Q: What chemical problem does this site on the HicA family toxin from Bacillales pose for a minibinder?

A: The surface is made of strands and loops, with a little helix at the edge. Valine, isoleucine and proline offer small nonpolar patches among polar and charged groups. A binder has to cover those patches without stranding the polar groups that it cuts off from water. Every structure and every effect on binding described here is computed, not measured.

Q: The target sequence is: MGKQRTVREVIKALKKAGFVESPNHGNGTSHRRYISSTDPTKYADISVHGLGDTIAKGTLKSIERQSGVNLYPRLSLPLTS

The starting design, an 81-residue minibinder, is: NDGPLTPEEQERLTRLAARILYNITRTVKAQGMSRREIVALVRRVERAVRRRIPRRYAREALLDFLRSVREFNLDELAAAQ

This is the structural model for those sequences.
Amino acid sequence: MGKQRTVREVIKALKKAGFVESPNHGNGTSHRRYISSTDPTKYADISVHGLGDTIAKGTLKSIERQSGVNLYPRLSLPLTS
Amino acid sequence: NDGPLTPEEQERLTRLAARILYNITRTVKAQGMSRREIVALVRRVERAVRRRIPRRYAREALLDFLRSVREFNLDELAAAQ
């Protein structure tokens, strides 16, 4: 298990934490902002060029500071079938 | 005005969306709403947006945002109780 996180994984973590993509008037940029449902002062800015793209560790730290969401997932390996 | 939103208008739109989302979440939590009640609440907000937001680009962006809340964030809103 590497330390890489993809754009898809980060967006999934933000959505699980109650963030929603902010409205956009269709300006065609790769920039997306996610806004918190529980704290209107918290947000996360993400550049999206491909959902499979990996995000640099420094960028992940910035997103964590903006959002207050822990984006480094706990190691959880369910042993179910 | 049918033109794209100015940066100032976009910022106001983002703040409005954050306030709407926060108010929805607070109401859901305070009343212990079911999923069906949450959908009904969001649809009422959509109707208000249609009546009260004359600026087409802002109106359509808010409606897309509210649809996303209804379709992709329902489980998280329901869990806020």

How do they meet?

A: Along the binder's first helix, Gln10, Leu13 and Ala17 meet target Pro23, while Ala18, Leu21, Tyr22 and Thr25 spread over target Val20, Ile35 and the loop from Ser37 to Pro40. The binder's third helix contributes Phe65, Asn73 and Glu76.

Q: Could Y22N strengthen the binder's hold on the target?

A: No, it is predicted to weaken it. Binder Tyr22 lies against target Thr38 and Pro40, and with asparagine there the complex has no reliable modelled arrangement. Aromatic rings pair well with proline, and a short polar amide probably cannot supply the same broad face. The starting design remains the working design.

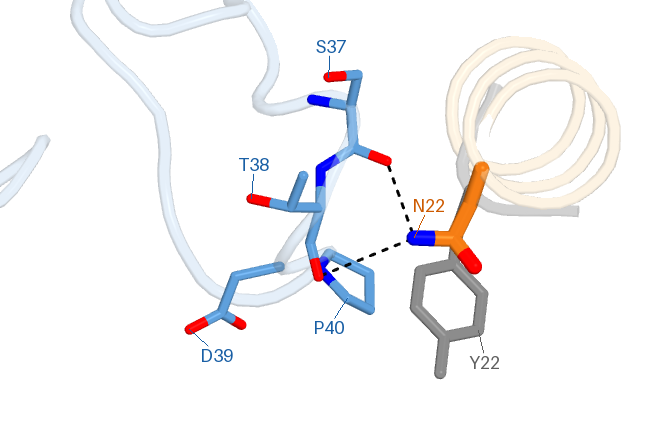
Y22N beside target Thr38 and Pro40, with the old side chain in gray, the new one in orange and target residues in blue. The close-ups each come from a single predicted structure, whose polar contacts are dashed; the text follows the consensus of the predictions, so the two can differ.

Q: After N73K, does the binder bind more or less avidly?

A: Apparently neither; predicted binding looks unchanged. On the binder's third helix, lysine keeps the contact that Asn73 makes with target Val20, but brings a positive charge near target Lys15. Elsewhere, binder Glu11 gains a salt bridge to target Arg33. The repulsion and attraction may offset each other, and the replacement is not kept.

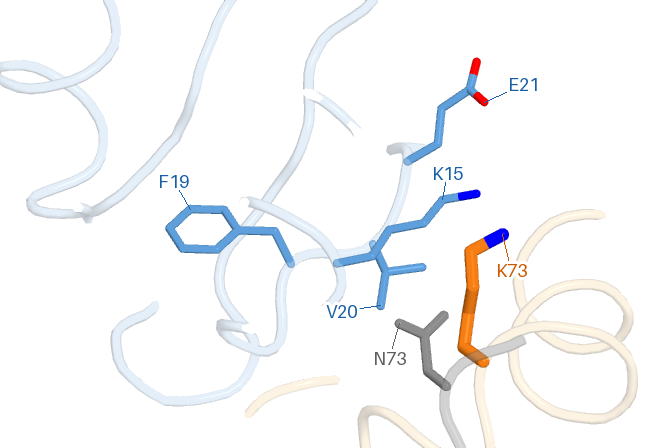
N73K with target Lys15, Phe19, Val20 and Glu21.

Q: Will the target be bound less tightly after N73G?

A: Yes, less tightly, by prediction. Binder Asn73 rests on target Val20, whereas the glycine candidate finds no dependable placement. Glycine removes the side chain and makes the backbone more flexible, so it may unsettle the third helix. Asparagine stays.

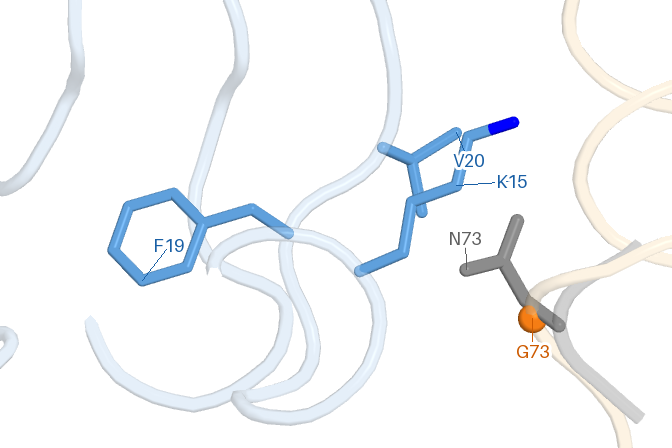
N73G laid onto the earlier design's pose, near target Lys15, Phe19 and Val20.

Q: Does the E76T variant bind more tightly than the working design does?

A: Yes, it is predicted to bind more tightly. Binder Glu76, late in the third helix, lies against target Lys15 and Lys16. Threonine instead hydrogen-bonds to the backbone of Lys15 and touches target Gly18. Glutamate might look the natural partner for lysines, but exposed charges are well served by water, and a short hydroxyl-bearing side chain may fit this edge more closely. E76T joins the working design.

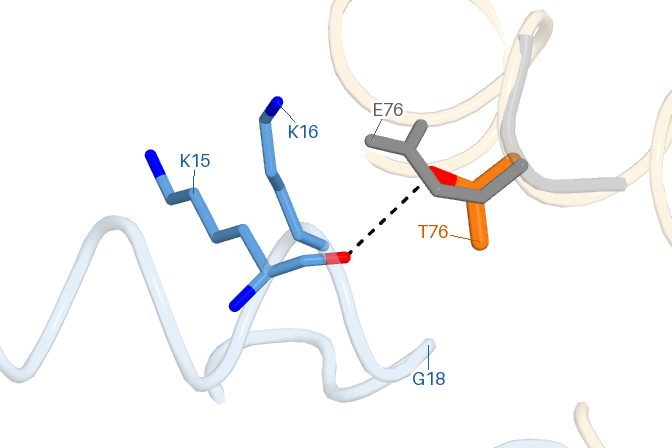
E76T with target Lys15, Lys16 and Gly18.

Q: Could A17I+N73Y boost binding?

A: No, predicted binding falls sharply. Binder Ala17 sits against target Pro23 and binder Asn73 against target Val20; with both enlarged, no convincing complex emerges. Crowding is plausible, but either replacement or both could be responsible. Neither is kept.

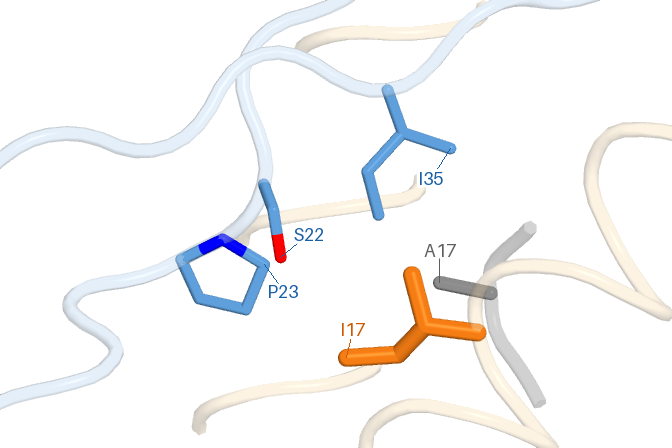
A17I with target Ser22, Pro23 and Ile35.

Q: After L5Y+E11R, is the target held more or less firmly?

A: Less firmly, the prediction suggests. Binder Leu5, in a loop, has no lasting target contact, and tyrosine only grazes target His25. Binder Glu11, on the first helix, forms a salt bridge with target Arg33 in the current working design, and arginine makes no stable contact in its place. Losing that charge pair could explain the decline, though the two replacements are not separated. Both are dropped.

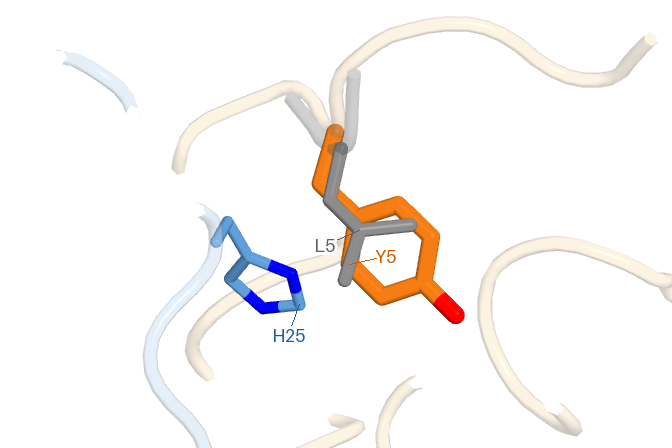
L5Y with target His25.

Q: Will binding be weaker after L21M?

A: Yes, it is predicted to be much weaker. Binder Leu21, on the first helix, bridges target Val20, Ile35 and Ser37, and the methionine candidate has no trustworthy placement. Methionine is also nonpolar, but its longer, unbranched, more flexible chain may fill this spot poorly. Leucine stays.

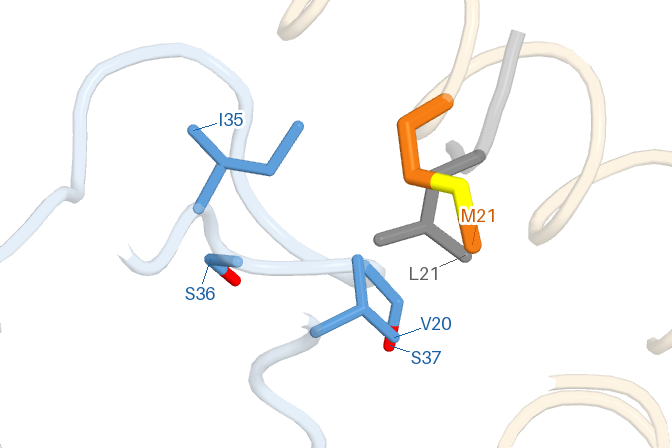
L21M with target Val20, Ile35, Ser36 and Ser37.

Q: Does the Y22H+S68W variant bind more tightly than the working design?

A: No, far less tightly, according to the prediction. Binder Tyr22 covers target Thr38 and Pro40, while binder Ser68, on the third helix, just brushes target Val20. The candidate yields no well-defined complex. Histidine offers a smaller, more polar ring and tryptophan demands much more room than serine, so either could be at fault. The working design is unchanged.

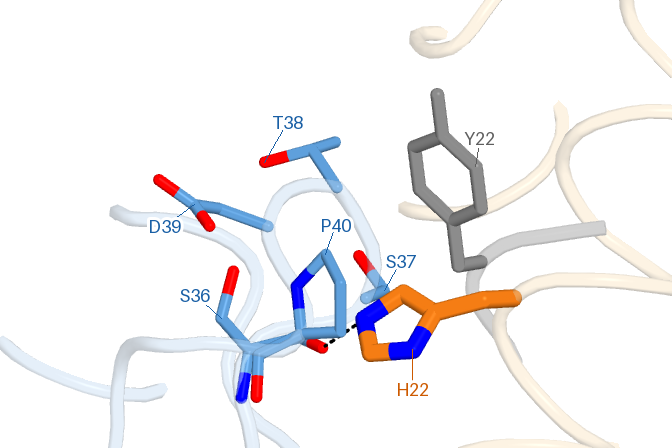
Y22H with the target stretch from Ser36 to Pro40.

Q: Could F65W strengthen binding?

A: Yes, the prediction favors stronger binding. Binder Phe65, on the third helix, touches target Val20, Glu21, Ser22, Pro23 and Ile35. Tryptophan packs over a narrower stretch, Ser22 and Pro23, but adds a hydrogen bond to the backbone of Glu21. Its ring carries an NH donor that phenylalanine lacks, which probably suits a place where nonpolar surface adjoins exposed backbone. F65W is carried forward alongside E76T.

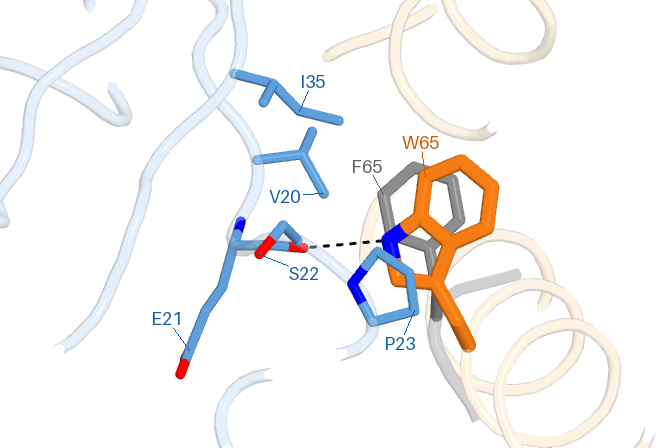
F65W with target Val20, Glu21, Ser22, Pro23 and Ile35.

Q: After Y57R+N73H, does the binder bind more or less avidly?

A: More avidly, the prediction indicates. Both positions are on the binder's third helix. Position 57 has no persistent target contact before or after, and His73 gives up the contact that asparagine makes with target Val20. Meanwhile, binder Phe72 comes to rest on target Gly18, Val20 and Ser37. The salt bridge from binder Glu11 to target Arg33 disappears, as does the contact of binder Thr76 with target Gly18.

The gain may be indirect, with a shift in fit bringing the Phe72 ring onto the target. Neither replacement can be credited alone, and both enter the working design.

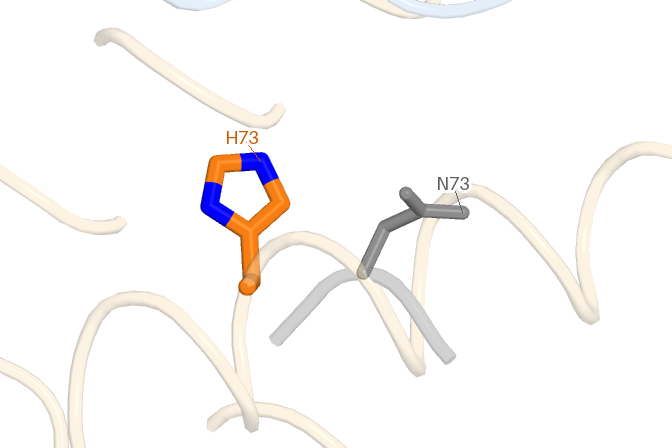
N73H, with the old binder laid onto the new pose and no target residue close enough to be drawn.

Q: On this updated design, will the target be bound less tightly after L21M?

A: Yes, predicted binding is weaker. Methionine keeps binder Leu21's contacts with target Val20 and Ser37 but loses target Ile35. The penalty is smaller than in the earlier setting, and again may reflect the shape and flexibility of an unbranched chain. Leucine is retained.

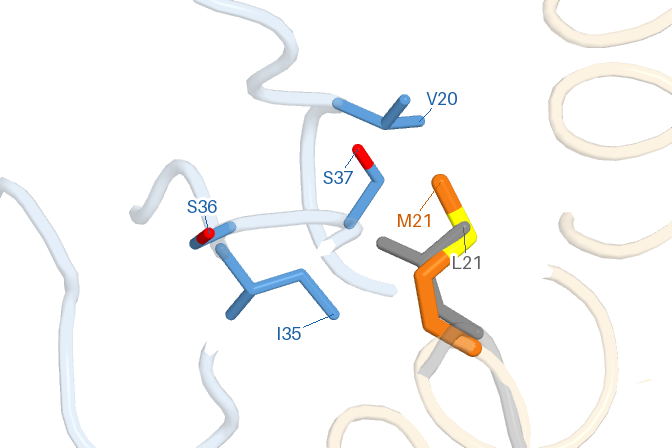
L21M with target Val20, Ile35, Ser36 and Ser37.

Q: Does the A17R+L21I variant bind more tightly than the working design?

A: No, it is expected to bind far less tightly. Binder Ala17 lies on target Pro23, and binder Leu21 on target Val20, Ile35 and Ser37; the candidate has no credible docking arrangement. Arginine puts a long, charged chain where a methyl group fits, and isoleucine moves the branch closer to the backbone. This pair alone cannot show which matters more, and neither is adopted.

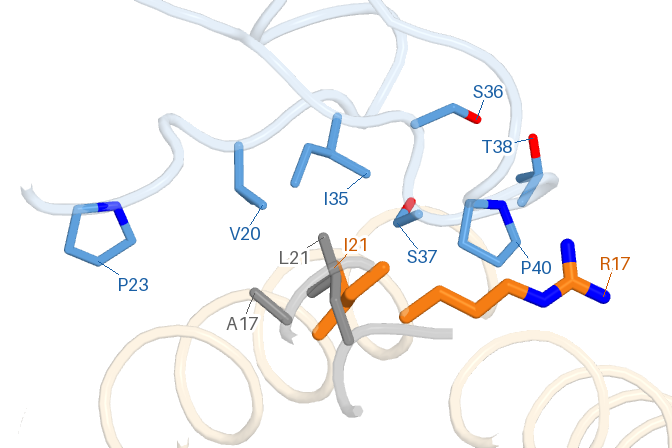
A17R+L21I with target residues including Val20, Pro23, Ile35 and Ser37.

Q: Could L21A tighten the binder's grip?

A: No, predicted binding drops steeply. Of binder Leu21's three target partners, alanine keeps only Ser37, abandoning Val20 and Ile35. Binder Thr25 gains a hydrogen bond to target Ser37, while binder Phe72 loses touch with that residue. A methyl group probably leaves too much of the nonpolar patch unfilled for the hydrogen bond to compensate. The replacement is discarded.

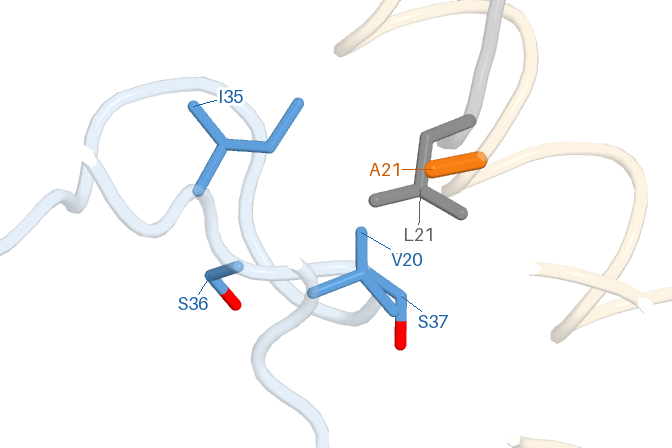
L21A with target Val20, Ile35, Ser36 and Ser37.

Q: After Q10N, is the target bound more or less strongly?

A: Neither, it seems; computed binding is about the same. Binder Gln10, early in the first helix, now lies against target His25. The shorter asparagine trades that contact for a hydrogen bond to target Asn24. This polar loop appears to accommodate either amide, and glutamine stays.

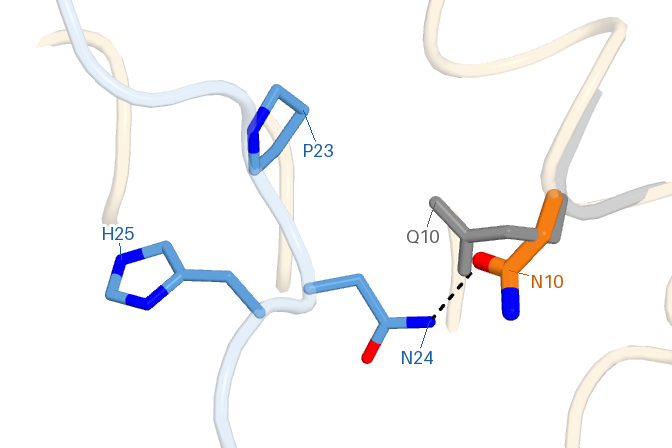
Q10N with target Pro23, Asn24 and His25.

Q: Will the target be bound less tightly after L21I alone?

A: No, about as tightly, by prediction. Isoleucine keeps binder Leu21's contacts with target Val20 and Ser37 and loses Ile35, while binder Trp65 gains contact with Val20. Methionine also loses Ile35 yet fares worse, so that contact alone cannot explain the outcomes; compact, branched bulk may matter more. The result also points to A17R, alone or in combination, as the trouble in A17R+L21I. Leucine remains in the working design.

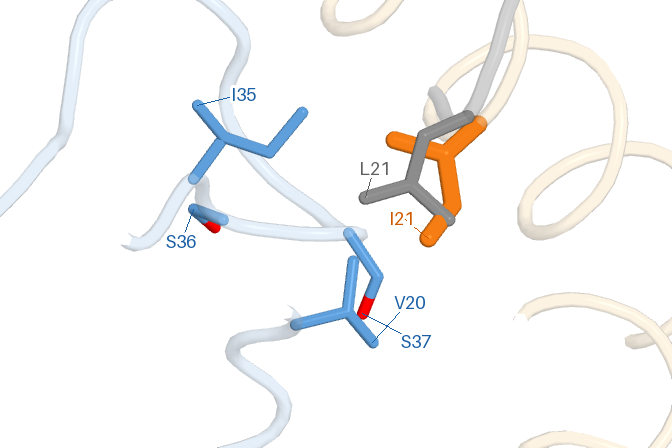
L21I with target Val20, Ile35, Ser36 and Ser37.

Q: Does the Y22F variant bind more tightly than the working design?

A: No, predicted binding is roughly equal. Phenylalanine covers target Thr38 and Pro40 just as binder Tyr22 does. Taken with the asparagine result, this suggests that the ring does the work and the hydroxyl is dispensable. Tyrosine is kept.

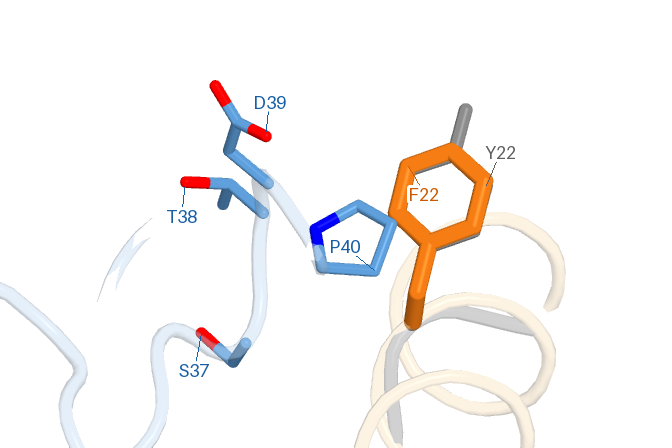
Y22F with target Ser37, Thr38, Asp39 and Pro40.

Q: Which design is best overall?

A: The one carrying Y57R+F65W+N73H+E76T. It is predicted to bind far better than the starting design, and its interface is modelled with confidence.

Its sequence is: NDGPLTPEEQERLTRLAARILYNITRTVKAQGMSRREIVALVRRVERAVRRRIPRRRAREALLDWLRSVREFHLDTLAAAQ

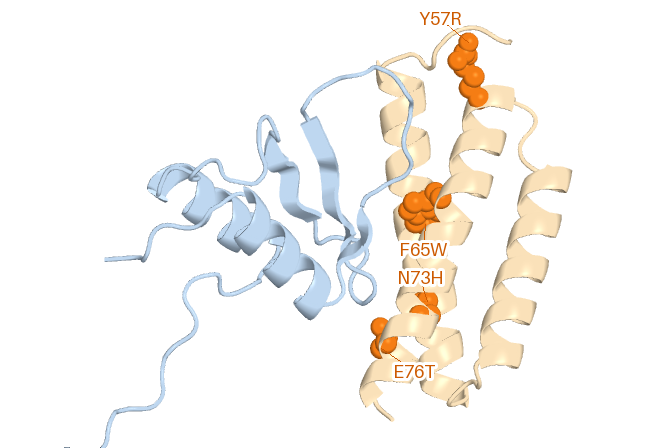
The whole final complex, with the target in pale blue, the binder in pale orange and side chains that differ from the start as orange spheres.

Q: What does this target want from a binder?

A: On the binder's first helix, the predictions favor a branched nonpolar side chain at 21, leucine or isoleucine, over target Val20 and Ser37, and tyrosine or phenylalanine at 22 against target Thr38 and Pro40. Binder Leu13 and Ala17 cover target Pro23, Ala18 meets target Pro40, and Thr25 hydrogen-bonds to the backbone of target Ser37. Either amide serves at binder position 10.

On the third helix, they favor tryptophan at 65, combining packing on target Pro23 with a hydrogen bond to the backbone of target Glu21, and an arrangement that seats binder Phe72 over target Val20. Threonine is preferred to glutamate at 76, although it is not among the final design's main contacts. Arg57 and His73 are supported only as a pair.

The predictions argue against alanine or methionine at binder position 21, asparagine at 22 and glycine at 73. They also caution against enlarging Ala17 or Ser68 and reversing the charge of Glu11, though that evidence comes only from combined replacements.